# Nanobody designs against a bacterial thiol:disulfide interchange protein

The target is a bacterial thiol:disulfide interchange protein: MQKLKCLALATLGLSISLASCAKTEQTSTLKQQLEKQGYNFVKQIDAPEGLIGWSGFKDEYPSTVFISKDQKYYIVGDLFNAQNTNLTEEAINTHVKGAVLEQIWKSLEQTTWIQDGKKDAPKIVYVFTDVNCPYCHSFWQKARPWVDSGKVQLRHIMVGVIRENSKAQAATILSSNNPEEIFKQFNLNNGKNKIKDMTNIPKILSDKLDNNAETMEKYGFYATPAIVWKNAKGEIESQQGMPKDLQAILD

The starting nanobody, numbered sequentially along its chain: QVQLQESGGGLVQAGGSLRLSCAVSGSTLIRITVGWYRQAPGKQREFVASISLLGRTKYRDSVKGRFTISRDNAKNTVYLQMNSLKPEDTAVYYCNADLIRNGLGLFVYNYWGQGTQVTVSS

Predicted starting complex, target first:
Amino acid sequence: MQKLKCLALATLGLSISLASCAKTEQTSTLKQQLEKQGYNFVKQIDAPEGLIGWSGFKDEYPSTVFISKDQKYYIVGDLFNAQNTNLTEEAINTHVKGAVLEQIWKSLEQTTWIQDGKKDAPKIVYVFTDVNCPYCHSFWQKARPWVDSGKVQLRHIMVGVIRENSKAQAATILSSNNPEEIFKQFNLNNGKNKIKDMTNIPKILSDKLDNNAETMEKYGFYATPAIVWKNAKGEIESQQGMPKDLQAILD
Amino acid sequence: QVQLQESGGGLVQAGGSLRLSCAVSGSTLIRITVGWYRQAPGKQREFVASISLLGRTKYRDSVKGRFTISRDNAKNTVYLQMNSLKPEDTAVYYCNADLIRNGLGLFVYNYWGQGTQVTVSS
Repeated sequence: MQKLKCLALATLGLSISLASCAKTEQTSTLKQQLEKQGYNFVKQIDAPEGLIGWSGFKDEYPSTVFISKDQKYYIVGDLFNAQNTNLTEEAINTHVKGAVLEQIWKSLEQTTWIQDGKKDAPKIVYVFTDVNCPYCHSFWQKARPWVDSGKVQLRHIMVGVIRENSKAQAATILSSNNPEEIFKQFNLNNGKNKIKDMTNIPKILSDKLDNNAETMEKYGFYATPAIVWKNAKGEIESQQGMPKDLQAILD
Repeated sequence: QVQLQESGGGLVQAGGSLRLSCAVSGSTLIRITVGWYRQAPGKQREFVASISLLGRTKYRDSVKGRFTISRDNAKNTVYLQMNSLKPEDTAVYYCNADLIRNGLGLFVYNYWGQGTQVTVSS
């Protein structure tokens, strides 16, 4: 944490440094220190006397941060008024939600998924799916008009959550020579093809499947299919379970 | 008002068993991760076990094979089955939960229970 900085002074017409080495432990503000730790400050907000309030996020977690004007203290937490209104939630919804949702979208791109549809399809939709999920097979089949026409690319994020062996079956598909084709044939047969359990899942593949499940859980999904898309306004929406209105999702 | 309530602690002989419960009240929030932590006098609070929304478990090495965490979503309760108890398991056990208000996890709230005493006599 200690930084040694030499103060250099330039004088007229010549860059002559008078080195004055001072031990500089914390010359940065608390705001700058929190930014270095990964906090993204989005909007300054109203705060109680003596504090400067900020709305922002770290690692897809929105929050408000309150920094004392003397830069000696900070608080991470929710601010409520006397009427029990959560002012933090209001600030996040107003100022931060859009930025966090875009980062969530980027994080979904970084999961391990099976492509279903054209690479250059104008619309991408993410689907958390389990080999043993009947509604996932039904959604896949009903989505064919949009996928086969090239309008939508589905990205199937494989998870092992329905049965004890679902993870092992997902690993078999993902490790195959052509996961896209195997997954397609499995769904064309309405999930009736036997997918064998991988008995010793390599750590790298196991970690990828664990990351998929952790991502599903982080977003509060507990049922498959769980579907995430951008609506006509470009806003990120989600649903879990078989959707009633596929046009709202896929158009 | 959200509250986590632990129960099931007590005094037990070494080699015995206890089952702790953590129940959530006062909320419709979705419980993402529920964990058990413990603190012996004069020591730092330490992780014991956790269970995720989808049932994935993690354990401190020293309790693996002796402790089992489980959840009953119908009762909104998480259990810690503690078998083959040792005097070094003596501590106050705390429940901790991450809860969310809506989808995509935009608003996560963390809560601690009040703790329940577990005492294992030699």

Every structure and every change in binding described here is computed, not measured.

## CDR2 and the target's 217 region

The first design makes the swap L54Y. The nanobody's L54 lies against target residues V161, M216, E217 and Y222, and its backbone hydrogen-bonds to E217. Predicted affinity falls sharply, and the model cannot place the variant reliably. A tyrosine ring may be too large for the space leucine fills. The starting sequence remains the parent, the best design so far.

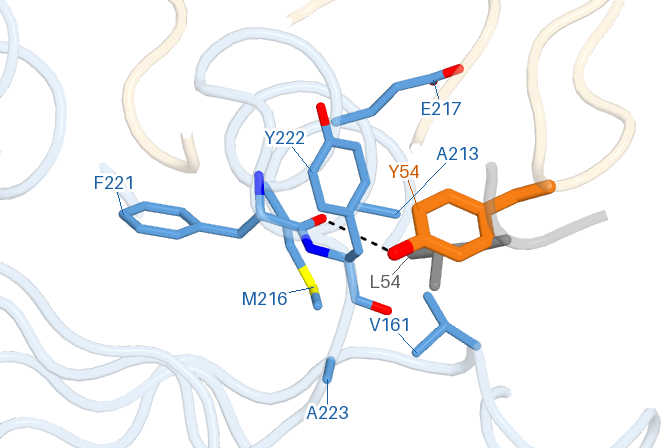
L54Y near V161, M216, E217 and Y222, with the old side chain gray, the new one orange and target residues blue. These views use one predicted model apiece and draw its polar contacts as dashes; the discussion ignores those that don't recur across predictions.

## CDR3 and its contacts

Next come L104H and L106T together. The nanobody's L104 nestles among target I104, Y219, F221 and S238, with a backbone-to-backbone hydrogen bond to Y219, while L106 touches target K97, V100 and L101. Predicted affinity is far lower, with no dependable binding mode. Both swaps put polar groups against largely hydrophobic surface, which is probably costly, though either could be responsible.

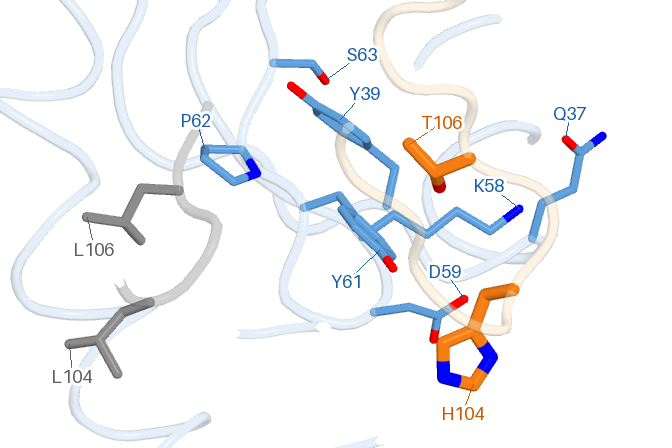
L104H and L106T laid onto the parent's pose, with target Y39, K58, Y61 and P62.

F107K and V108I alter the next two CDR3 positions. F107 rests against target E89, I92 and N93, and V108 against Y61. The pair is predicted to weaken binding, and its pose is uncertain. Losing the ring beside I92 or crowding Y61 could each explain this.

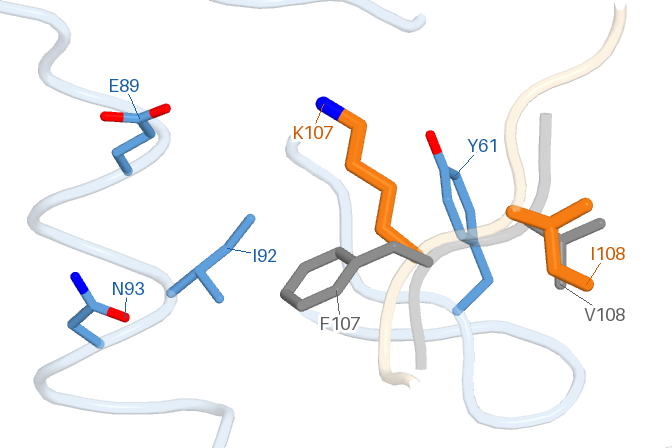
F107K and V108I with target Y61, E89, I92 and N93.

Y109I replaces a CDR3 tyrosine that hydrogen-bonds to target E89. Predicted affinity falls, and no clear pose emerges. Isoleucine has no hydroxyl to offer the carboxylate, a plausible cause.

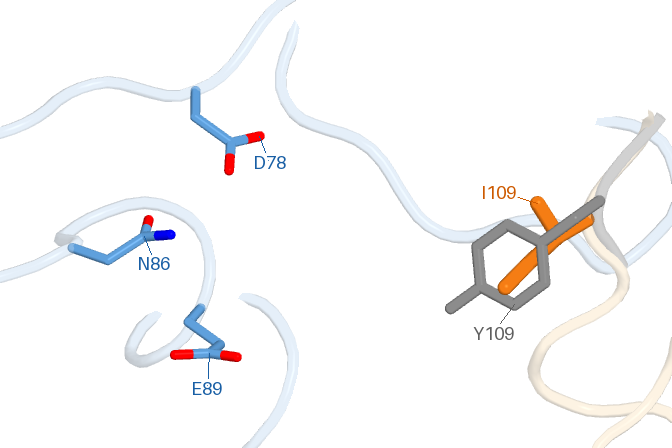
Y109I beside target D78, N86 and E89.

Y109P changes the same partner of E89 to proline. Here predicted affinity drops steeply, again without a trustworthy structure. Proline also lacks the hydroxyl, and its constrained backbone may distort the loop as well. None of these CDR3 swaps is kept.

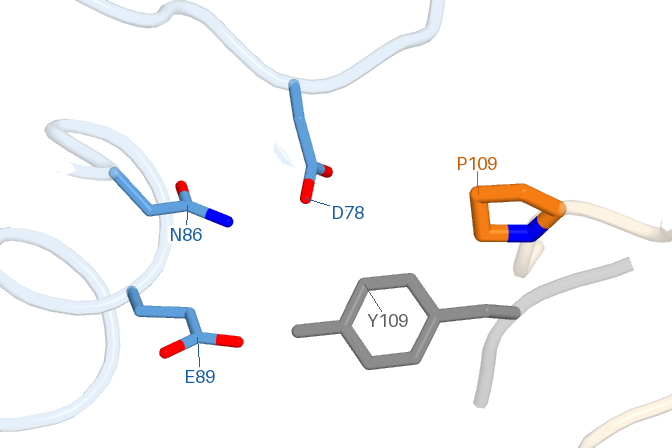
Y109P laid onto the parent's pose, near target D78, N86 and E89.

## CDR1 and CDR2 around E217 and Y222

One design combines S52A and G55V in CDR2. S52 hydrogen-bonds to target E217, which G55 only grazes. Predicted affinity is much lower, and the placement is unreliable. Alanine cannot make serine's hydrogen bond, and valine may strain a turn suited to glycine, but the two effects cannot be separated.

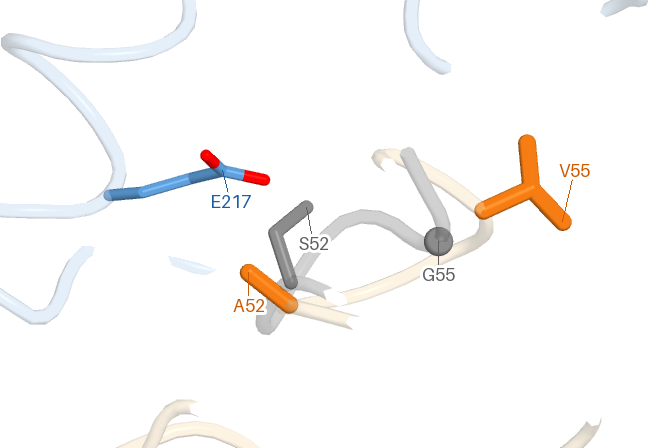
S52A and G55V laid onto the parent's pose, next to target E217.

Another pairs I30F in CDR1 with R56H in CDR2. I30 leans on target Y222, and R56 forms salt bridges with D210, E214 and E217 along an acidic helix. This combination is predicted to weaken binding greatly and yields no convincing pose. Histidine is shorter than arginine and mostly uncharged, so it likely serves that helix poorly, although the bulkier F30 may contribute. The parent is unchanged.

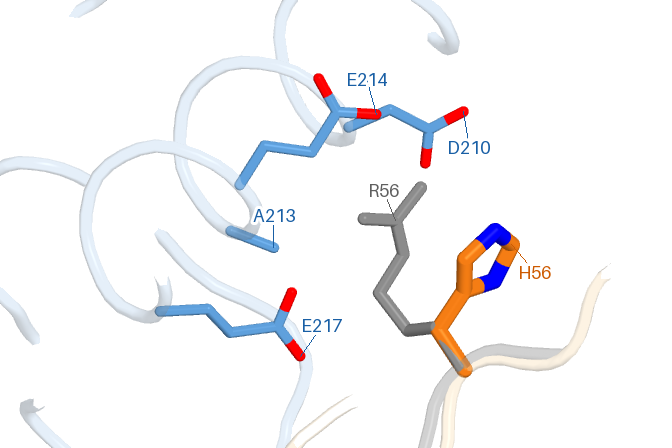
R56H laid onto the parent's pose, facing target D210, A213, E214 and E217.

## The first half of CDR3

R101K exchanges one positive side chain for another, at a nanobody position that forms a salt bridge with target E89. Predicted affinity rises sharply. K101 makes the same salt bridge, so the contacts do not explain the gain. This design becomes the parent.

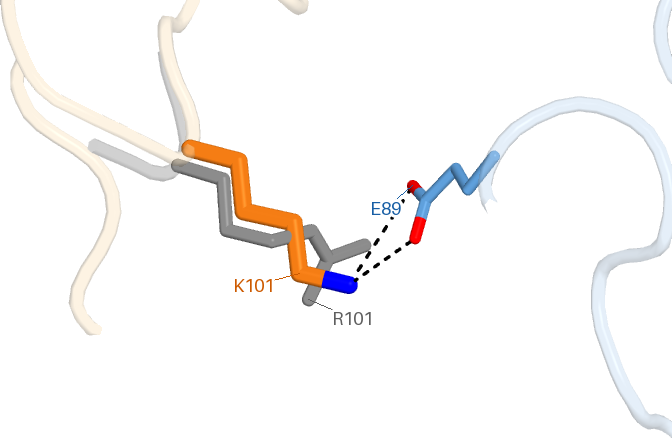
R101K beside target E89.

L99D and G103T follow as a pair. The nanobody's L99 has no stable contact with the target, and G103 just brushes Y219. Predicted affinity is higher, and both swaps carry forward.

Neither new residue touches the target consistently. Elsewhere, S52, L53 and R56 gain packing against target E217, F221 and A213, respectively. Meanwhile L54 loses its backbone bond to E217, R56 its bridge to E214, and K101 its bridge to E89. A change in loop shape may be at work, but neither swap can take the credit alone.

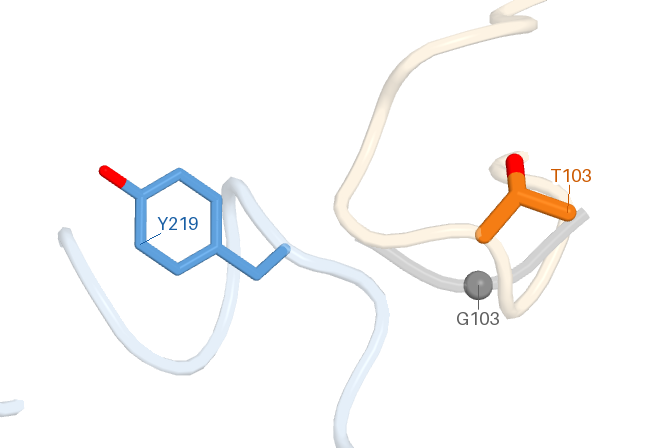
G103T near target Y219.

## The two loops beside F221

L54R and L104M change a leucine in each of CDR2 and CDR3. In this parent, L54 contacts target V161, M216, E217 and Y222, and L104 contacts target L101, Y219, F221 and S238. Predicted affinity falls a long way, so the pair is dropped.

The nanobody adopts a different pose. R54 finds no lasting partner, while M104 moves to target E89 and I92 and makes a backbone hydrogen bond to K97. Together with the earlier swaps at these positions, this suggests that the leucines help anchor the original pose.

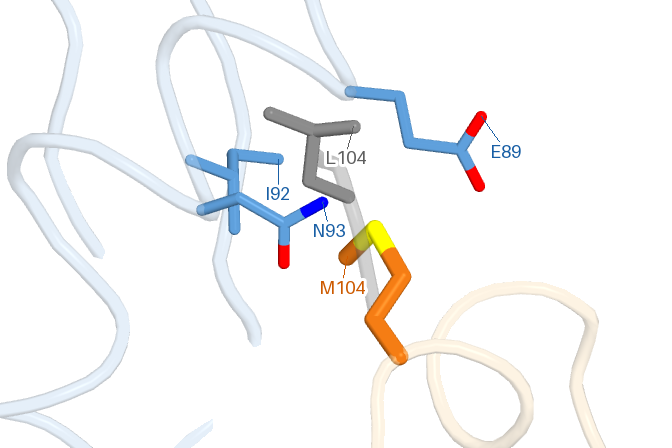
L104M with target E89, I92 and N93, the parent laid onto the new pose.

T103A trims a threonine that has no steady partner on the target. Predicted affinity is essentially unchanged, and the parent keeps T103. Alanine lightly touches target Y219, F221 and S238. The nanobody's L104 regains target I104 and its backbone bond to Y219, while L53 loses F221. With threonine making no contact here, there is apparently little to lose.

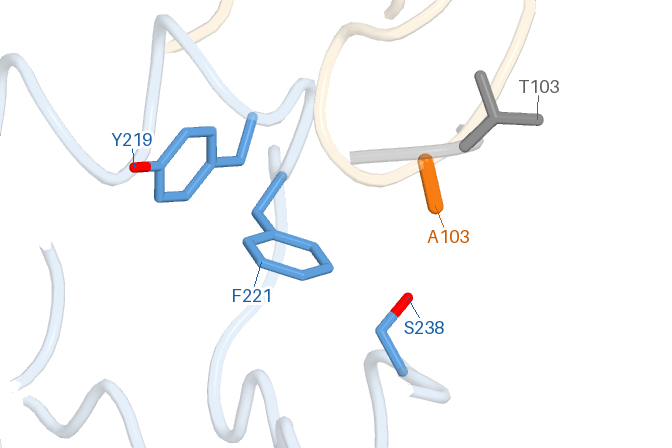
T103A near target Y219, F221 and S238.

L53Q puts an amide where a CDR2 leucine lies across target E217, G220, F221 and Y222. The swap is predicted to strengthen binding and joins the parent. Q53 still presses against E217 and Y222, and it adds hydrogen bonds to the backbone of E217 and F221. Glutamine probably suits this spot because it satisfies exposed backbone groups that leucine can only cover.

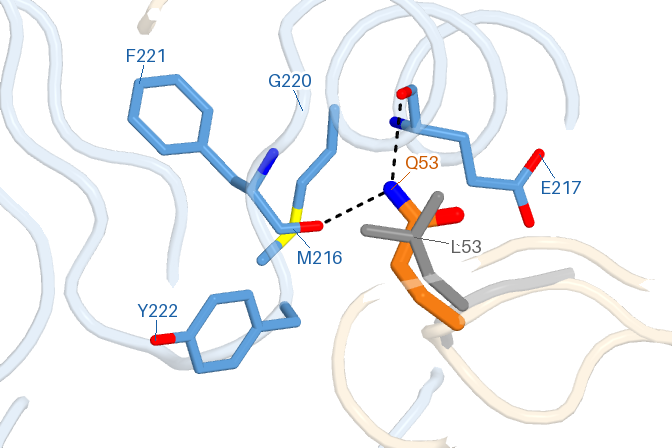
L53Q with target M216, E217, G220, F221 and Y222.

## CDR1 and the acidic patch at D78 and E89

I32L and F107R arrive together. I32, in CDR1, makes no regular contact with the target, while F107 sits against E89, I92 and N93. Predicted affinity rises, making this the new parent.

L32 still has no stable partner. R107 forms salt bridges with target D78 and E89, hydrogen-bonds to the backbone of P62, and lies along P62, E89 and I92. Nearby, T103 now meets target F221, and L106 trades K97 and V100 for E60 and Y61.

Arginine is the likelier contributor, though it is never tested alone. Charge may not be the whole story, since lysine here was part of a design with lower predicted affinity. Arginine's broader tip can engage more partners, but that earlier design also had V108I and a different parent.

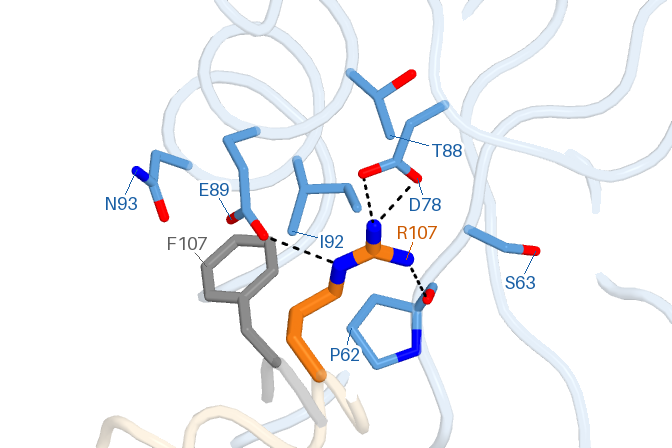
F107R among target P62, D78, E89, I92 and N93.

## CDR3 near S238 and G220

T103A is now tried in this parent, where the threonine touches target F221 and hydrogen-bonds to S238. This time predicted affinity falls. A103 only skims Y219 and S238. L104 gains target V228, but L106 loses target E60, I104 and K218. The same swap was neutral when threonine had no partner, so its value seems to depend on the loop bringing the hydroxyl within reach of S238. T103 stays.

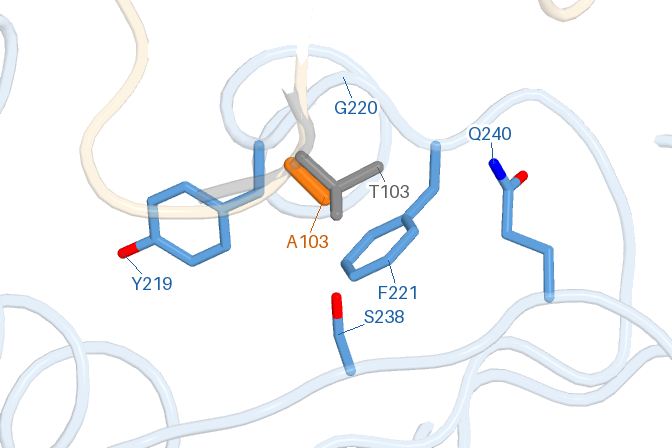
T103A with target Y219, F221, S238 and Q240.

I100L moves the branch point of a CDR3 side chain resting on target G220. Predicted affinity is lower, and the swap is set aside. L100 still touches G220 and L104 picks up target V228, but L106 loses target E60, Y61 and I104. Isoleucine's branching close to the backbone may help hold the loop in position.

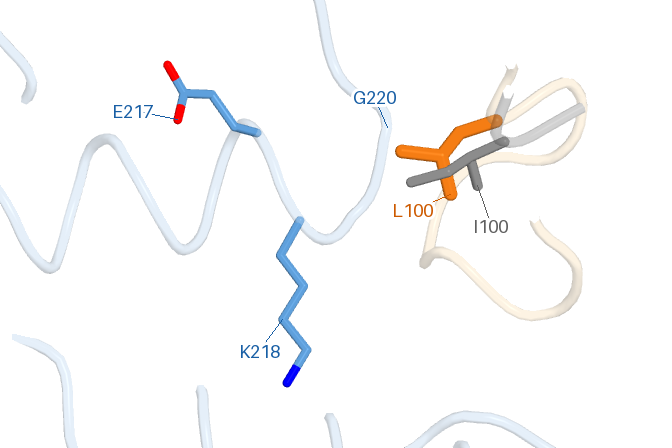
I100L near target E217, K218 and G220.

## What this target wants

The best design carries I32L, L53Q, L99D, R101K, G103T and F107R. Its predicted affinity is far higher than the starting nanobody's, and its interface is modelled with confidence.

Its sequence is: QVQLQESGGGLVQAGGSLRLSCAVSGSTLIRLTVGWYRQAPGKQREFVASISQLGRTKYRDSVKGRFTISRDNAKNTVYLQMNSLKPEDTAVYYCNADDIKNTLGLRVYNYWGQGTQVTVSS

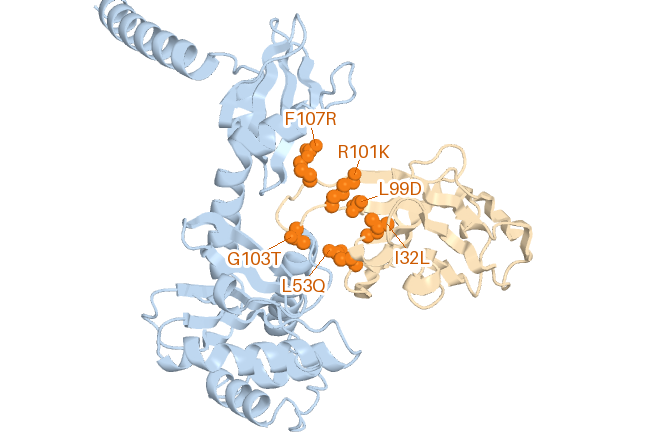
The whole complex, with the target pale blue, the nanobody pale orange and side chains that differ from the start as orange spheres.

The predictions favor two leucine anchors on the nanobody: L54 against target V161, M216 and Y222, and L104 against Y219 and F221. I30, I100, L106 and V108 supply further nonpolar contact.

Around these, the favored side chains match the target's polar groups. S52 bonds to E217, Q53 to the backbone of E217 and F221, T103 to S238, and Y109 to E89. Arginines face both acidic patches, R56 at D210 and E217, and R107 at D78 and E89. Lysine is preferred to arginine at nanobody position 101, for reasons the contacts leave open.

The predictions argue against tyrosine at 54, leucine at 100, isoleucine or proline at 109, and removing the hydroxyl at 103 once it reaches S238. Less certainly, since the evidence comes from paired swaps, they also disfavor polar or charged replacements for the leucines at 54, 104 and 106, and giving up S52, G55 or R56.